# A minibinder interface on flavodoxin

The target is flavodoxin from Lactobacillaceae.

Target sequence: MATAKIVFASMTGNNEEIAEIVQEGLEDAGVDVDVTEISQADASEFEDVDICIIATYTYGEANLPDEAQDFFEDLQTVDLTGKVYGCCGSGDTFYDNFCSAVDDFSKVFADNGAIQGAPNVKIDLAPETEDIEKLDQFTAQIVAKQKELG

Starting binder: SNLTEDEYAELAEQFADIMKDYPALKRELDRLRKQKNYDEAERVVEEFAEENGYDPEELLDMYDGVFRF

This is the structural model for those sequences.
């Protein structure tokens, strides 16, 4: 049974909902999932699972969430060789650097040896039906990639 | 604006706590924000404040914090 860890950063509930949608899709595929809010998460625990997922907001124009700063820094030194990752999150299309925090995390996973399971998913504010479909596809692609490698 | 990032975050957190108890309000405000109908969103917040015993000016200040997130 494959294992997954989802770490999320959420202020208004949108990214917690995104994390729940991904969690449900992983569990439906038989994956054992841990979901943790980022201020309570330990980046080294990604070494203990097969699938690593971030769901994060972007503060204002292009900033990481304040509560994600320590986690992001700690992640820089985690060896993720052989892991499958996925990055997603919501932002506001008002800003030119839409969901830049998602891309920031994606780069760290890739730099540290993880294999991208699906393209990053960026959502405008709260997820709607089309966004849920994108998240379901994202989740299915991640599971398929992990099975291919496993 | 004259507020610090920490002050905006505190206001947003207060408003998010309110929205946990009123999911219909959150859905309506998110819809109006997607439409960029900011004037109507403020009217919705003011009406909600009056109907539910909040100070409208105070609740609008909290709502302003949400736009950073």
């Amino acid at each position: 049974m494959a294992t997954a860890k989802i770490v999320f950063a959420s202020m208004t509930g949108n990214n917690e909902e995104i994390a729940e949608i991904v969690q449900e899709g992983l569990e439906d595929a038989g994956v054992d999932v841990d979901v943790t809010e980022i201020s309570q998460a330990d980046a080294s625990e990604f070494e203990d699972v097969d699938i690593c997922i971030i769901a994060t907001y972007t503060y204002g124009e292009a900033n990481l969430p304040d509560e994600a700063q320590d986690f992001f820094e700690d992640l820089q030194t985690v060896d993720l060789t052989g892991k499958v990752y996925g990055c997603c999150g919501s932002g506001d299309t008002f800003y030119d650097n839409f969901c830049s925090a998602v891309d920031d995390f994606s780069k760290v996973f890739a730099d540290n040896g993880a294999i991208q399971g699906a393209p990053n998913v960026k959502i405008d504010l709260a997820p709607e039906t089309e966004d849920i479909e994108k998240l379901d596809q994202f989740t299915a692609q991640i599971v398929a990639k992990q099975k291919e490698l496993g | 604006s004259n507020l610090t990032e920490d002050e905006y975050a505190e206001l947003a957190e207060q408003f998010a706590d309110i929205m946990k108890d009123y999911p219909a309000l959150k859905r309506e405000l998110d819809r109006l924000r997607k439409q960029k109908n900011y004037d109507e969103a403020e009217r919705v917040v003011e009406e909600f404040a009056e109907e539910n015993g909040y100070d409208p000016e105070e609740l609008l200040d909290m709502y302003d914090g949400v736009f950073r997130f």

All structures and binding effects described here are computed predictions, not measurements.

## Around flavodoxin's D92 and Y59

With the starting binder as the template, the first step is R to K at position 33, in helix 2, where the arginine forms a salt bridge with target D92 and rests against L125. Swapping in lysine is predicted to leave a far weaker binder. The complex cannot be modelled reliably. Since the charge is unchanged, arginine's reach and forked guanidinium group probably matter.

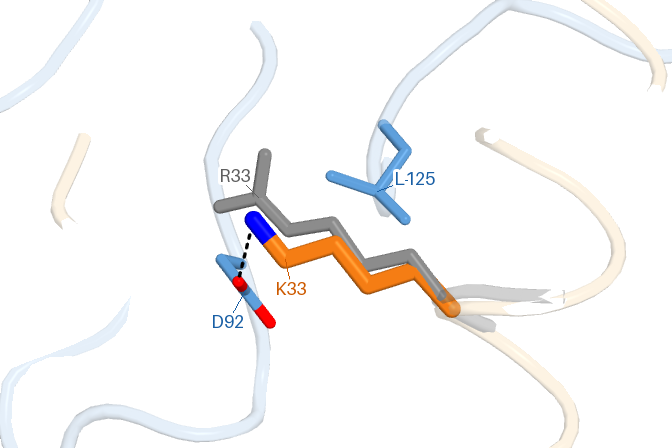
R to K at position 33 beside target D92 and L125, with the old side chain gray, the new one orange and target residues blue. Here and below, any dashes link polar atoms that lie close in one sampled model; the discussion ignores those that don't recur across predictions.

Next come E to V at position 5, in helix 1, and F to I at position 69, the C terminus. The glutamate touches target Y59 near the like-charged D66, while the phenylalanine lies against target M11, Y57 and Y59. Computationally, this variant binds less well than the template. Its placement is uncertain; losing the aromatic ring may hurt, but neither substitution is tested alone.

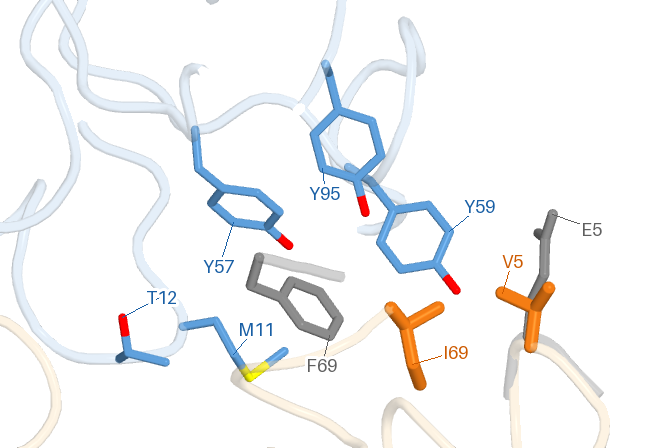
E to V at position 5 and F to I at position 69, overlaid on the template's pose, with target M11, T12, Y57, Y59 and Y95.

R to Y at position 33 again replaces the partner of target D92. Against the template, the prediction is far worse. No dependable pose emerges, and a neutral phenol presumably cannot stand in for the salt bridge.

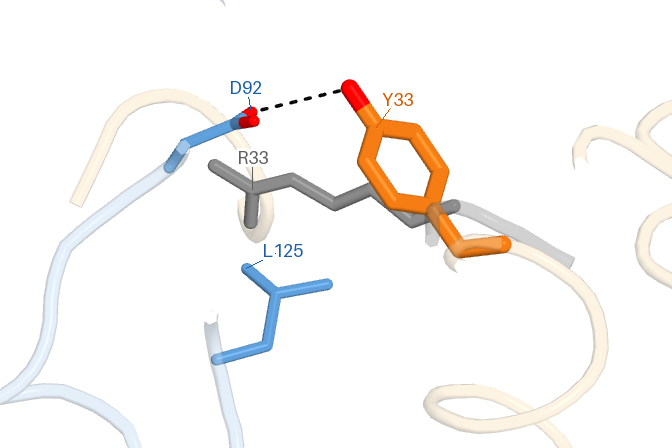
R to Y at position 33, with target D92 and L125.

## The target loop from L125 to E128

K to E at position 34 changes a helix 2 lysine that lies along target L125 and E128, hydrogen-bonds to the A126 backbone and forms a salt bridge with E128. The swap is expected to weaken binding greatly. There is no trustworthy structure, but repulsion from target E128 is a likely contributor.

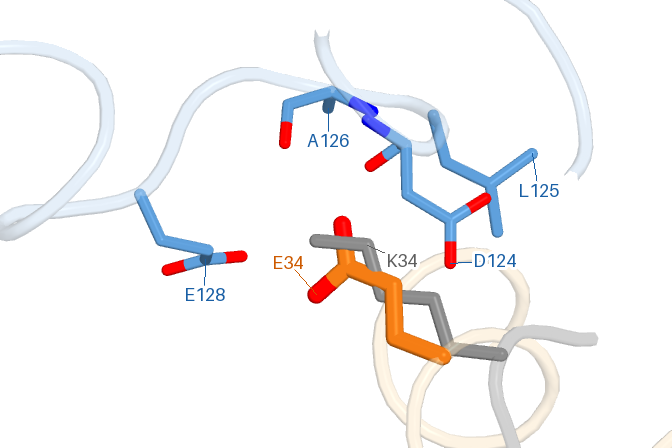
K to E at position 34, with target D124, L125, A126 and E128.

K to S at position 34 puts a small, neutral residue in place of that same lysine. Computationally, this binder compares very unfavorably with the template. It too lacks a clear pose, and because serine brings no repulsion, the lysine's own contacts appear to be needed.

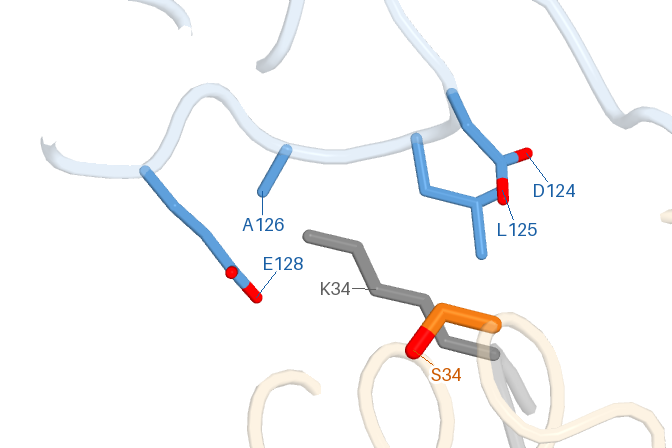
K to S at position 34, with target D124, L125, A126 and E128.

## The target loops at M11 and D92

A to V at position 9, in helix 1, comes with V to W at position 66, in helix 4. The alanine has no consistent target contact, and the old valine only grazes target T12. Predicted binding is about the same, so the template stays. Binder V9 brushes target M11 and binder W66 settles against target T12. Elsewhere the binder gains contacts with target M11, Y59 and F94, but its M19 leaves target T12, so gains and losses may cancel.

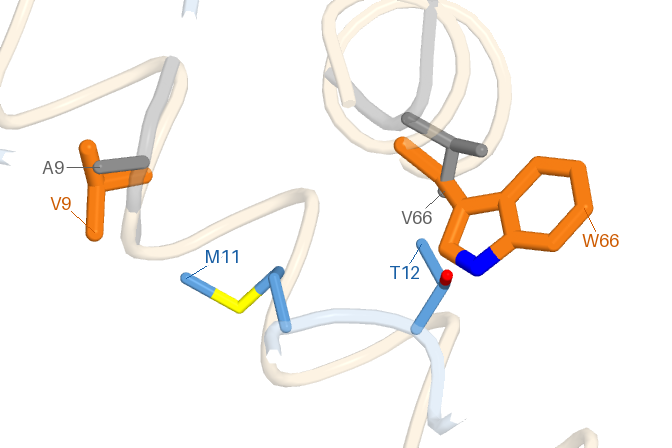
A to V at position 9 and V to W at position 66, with target M11 and T12.

The next step pairs M to F at position 19, a helix 1 contact with target T12, and R to E at position 33, opposite target D92. Together they are predicted to leave a much weaker binder. The pose is unresolved. Setting an acid against an acid could explain the loss, though the phenylalanine's share is unknown.

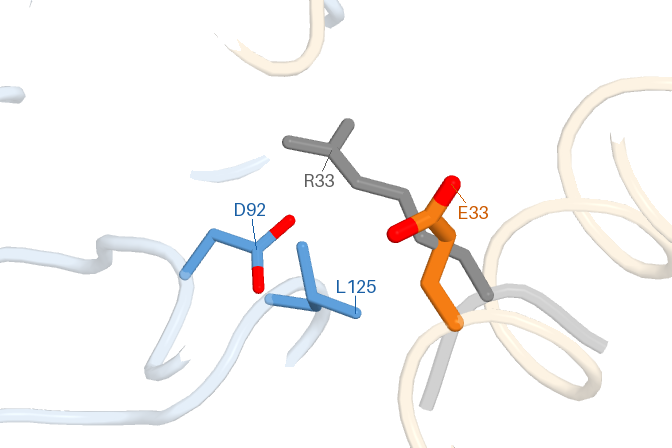
R to E at position 33, with target D92 and L125.

R to W at position 33 places an indole where arginine meets target D92 and L125. In the model, this variant binds less well than the template. Its contacts cannot be assigned, but a large ring with a hydrogen-bond donor apparently does not replace guanidinium.

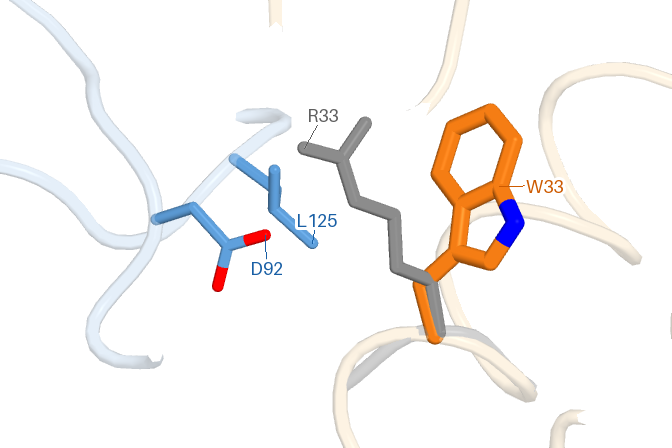
R to W at position 33, overlaid on the template's pose, with target D92 and L125.

K to G at position 36 accompanies E to D at position 46. The lysine, in a binder loop, skims target T93 and F94; the glutamate, in helix 3, has no lasting target contact. The prediction comes out worse than the template, without a settled pose. Such sparse contacts do not explain it, although glycine could loosen the loop and aspartate could weaken the helix.

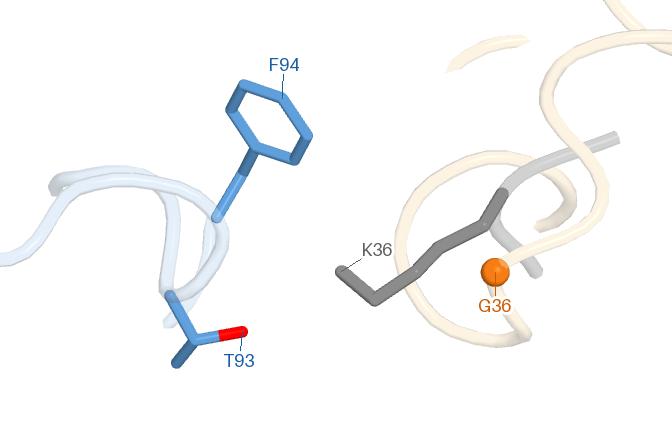
K to G at position 36, with target T93 and F94.

D to H at position 6 removes a helix 1 acid near target D66, while R to G at position 33 removes the side chain bridging to target D92. Swapping in both is expected to weaken binding. No reliable complex results, and any relief of repulsion seems insufficient to offset the lost bridge.

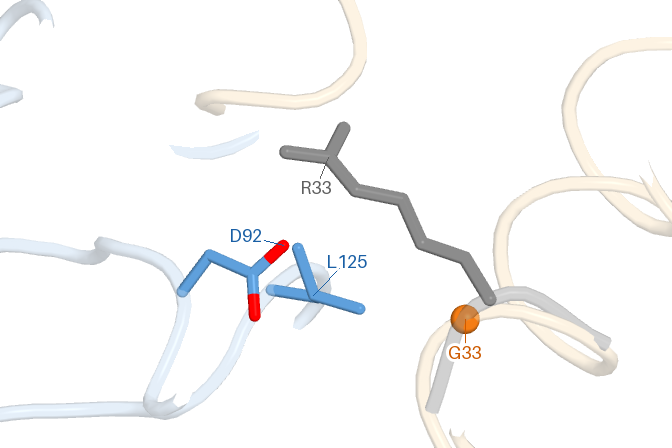
R to G at position 33, with target D92 and L125.

M to R at position 19 replaces the methionine resting on target T12. Computationally, this binder falls far below the template. Its position on the target is undetermined, but a charge may be costly where a nonpolar side chain packs.

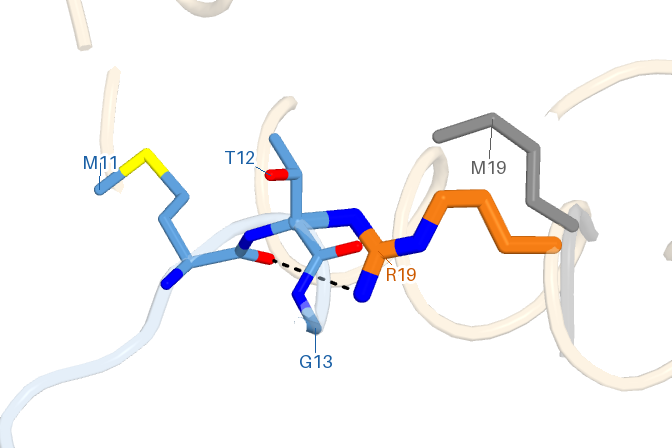
M to R at position 19, with target M11, T12 and G13.

K to T at position 26 alters the helix 2 residue that hydrogen-bonds to target N14. Relative to the template, predicted binding is worse. The geometry is uncertain, though threonine is probably too short to keep that bond.

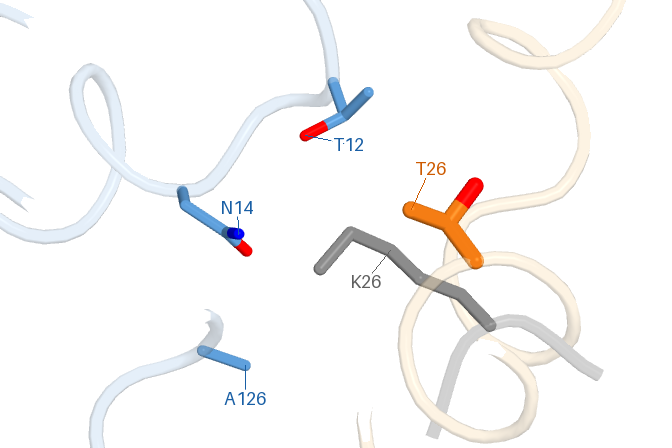
K to T at position 26, with target T12, N14 and A126.

R to L at position 33 trades the arginine contacting target D92 and L125 for an aliphatic residue. Leucine is predicted to make a weaker binder. Again no pose is convincing, and hydrophobic bulk alone seems a poor substitute for the salt bridge.

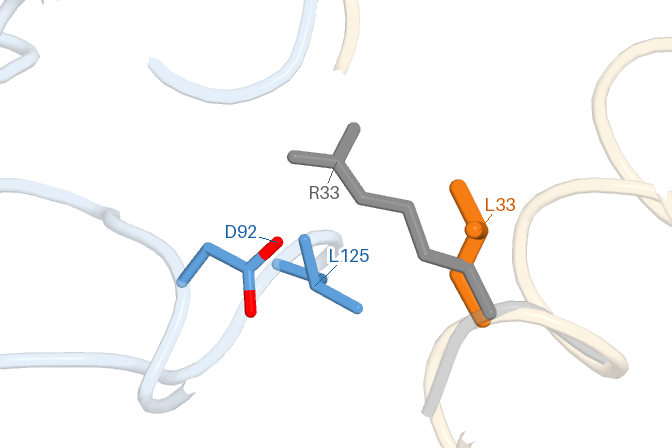
R to L at position 33, with target D92 and L125.

## The target surface at M11, Y57 and Y59

Still on the starting template, A to Y at position 9 comes with F to Q at position 69. The alanine makes no regular contact, whereas the phenylalanine covers target M11, Y57 and Y59. Computationally, the pair binds better, and this variant becomes the template.

Binder Y9 lies against target M11, Y59 and D66 and hydrogen-bonds to Y57 and the D66 backbone. Binder Q69 stays against target Y57 and Y59 and hydrogen-bonds to T12. Binder A12 and A16 also meet target M11 and binder K26 meets target T12, while binder R33 parts from target L125. The tyrosine may take over the aromatic packing while glutamine adds a polar contact, but their contributions cannot be separated.

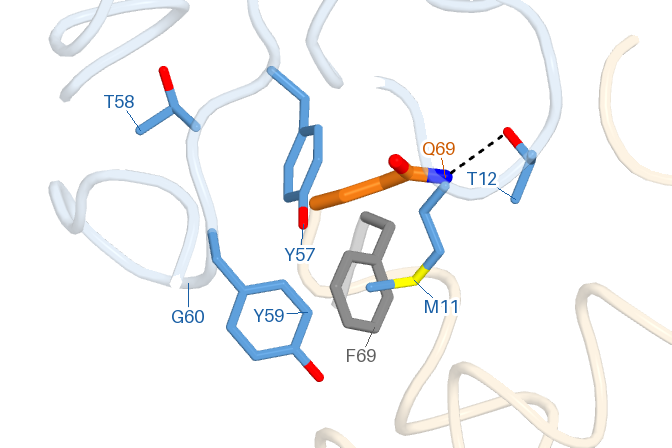
F to Q at position 69, with target M11, T12, Y57, T58, Y59 and G60.

## Across the target from M11 to L125

D to F at position 30 replaces a helix 2 aspartate that now only brushes target N14, L125 and A126. Against the new template, the prediction is worse, and the aspartate stays. Binder F30 does reach target T12 and L125, and hydrogen bonds appear from binder Y9 to target E67 and from binder K26 to the target T12 backbone. However, binder K26, F67 and R68 lose their packing against target T12, L125 and G60, respectively. The ring may crowd out useful contacts.

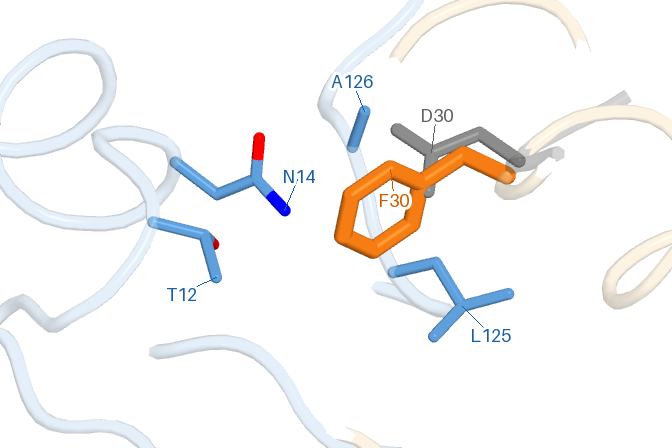
D to F at position 30, with target T12, N14, L125 and A126.

A to G at position 12 removes a helix 1 methyl group that sits against target M11. Swapping in glycine is predicted to give a stronger binder, and it is carried forward. Binder G12 scarcely reaches target M11, and binder Y9 gains a hydrogen bond to target E67. The extra room may let the helix seat better; the bond alone is an incomplete explanation, since it also appears with F30.

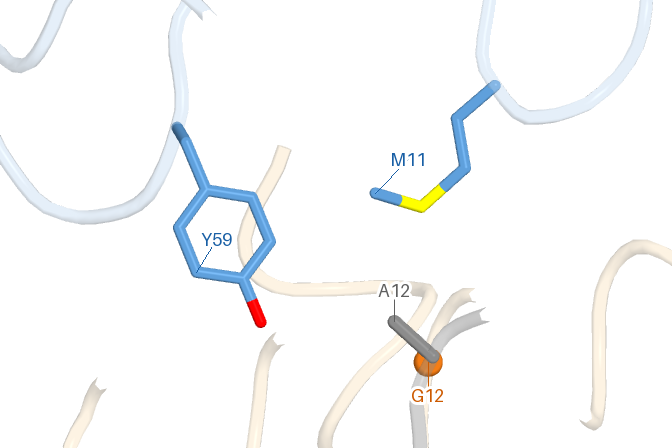
A to G at position 12, with target M11 and Y59.

F to Y at position 67 adds a hydroxyl to a helix 4 residue whose ring touches target L125 and whose backbone hydrogen-bonds to target Y95. Computationally, this binder compares favorably with the template and replaces it. Both contacts persist, binder D30 gains a hydrogen bond to target N14, and binder E5 loses one to target N63. The hydroxyl has no evident partner, so the contacts do not clearly explain the gain.

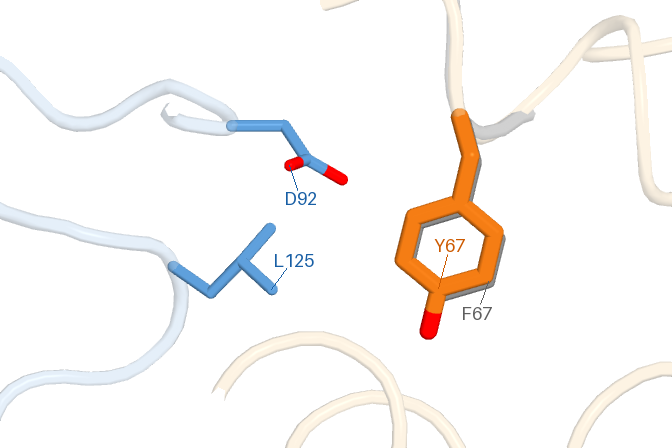
F to Y at position 67, with target D92 and L125.

## The whole interface

The best variant in the series carries Y9, G12, Y67 and Q69. It is predicted to bind far better than the start, with a confidently modelled interface.

Final binder: SNLTEDEYYELGEQFADIMKDYPALKRELDRLRKQKNYDEAERVVEEFAEENGYDPEELLDMYDGVYRQ

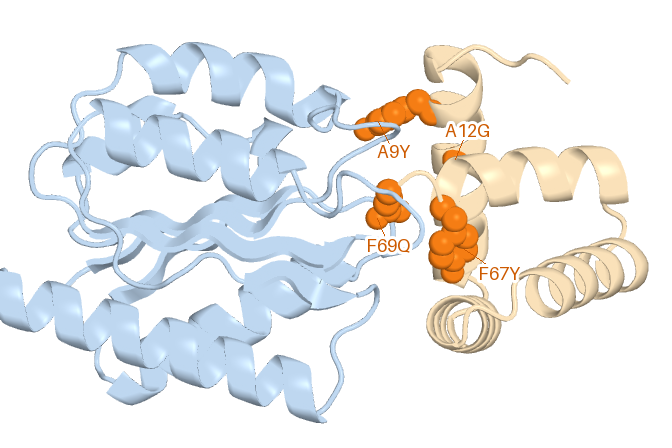
The final complex, with the target pale blue, the binder pale orange and side chains that differ from the start as orange spheres.

On binder helix 2, the predictions favor long, basic side chains: arginine at 33 for target D92, lysine at 34 for target E128 and the A126 backbone, and lysine at 26 for target N14. Aspartate at 30 also meets target N14. On helix 1, they favor methionine at 19 against target T12 and glycine at 12 beside target M11.

For the surface around target Y57 and Y59, they favor tyrosine at 9 together with glutamine at 69. In the final model, that glutamine touches target Y57 and makes a backbone-to-backbone hydrogen bond with target D92. Next to it, binder R68 lies against target Y59 and Y95, and tyrosine is preferred at 67, against target L125.

The predictions argue against replacing binder R33, even with lysine, and against a short or acidic residue at 34, threonine at 26, arginine at 19 or a bulky ring at 30.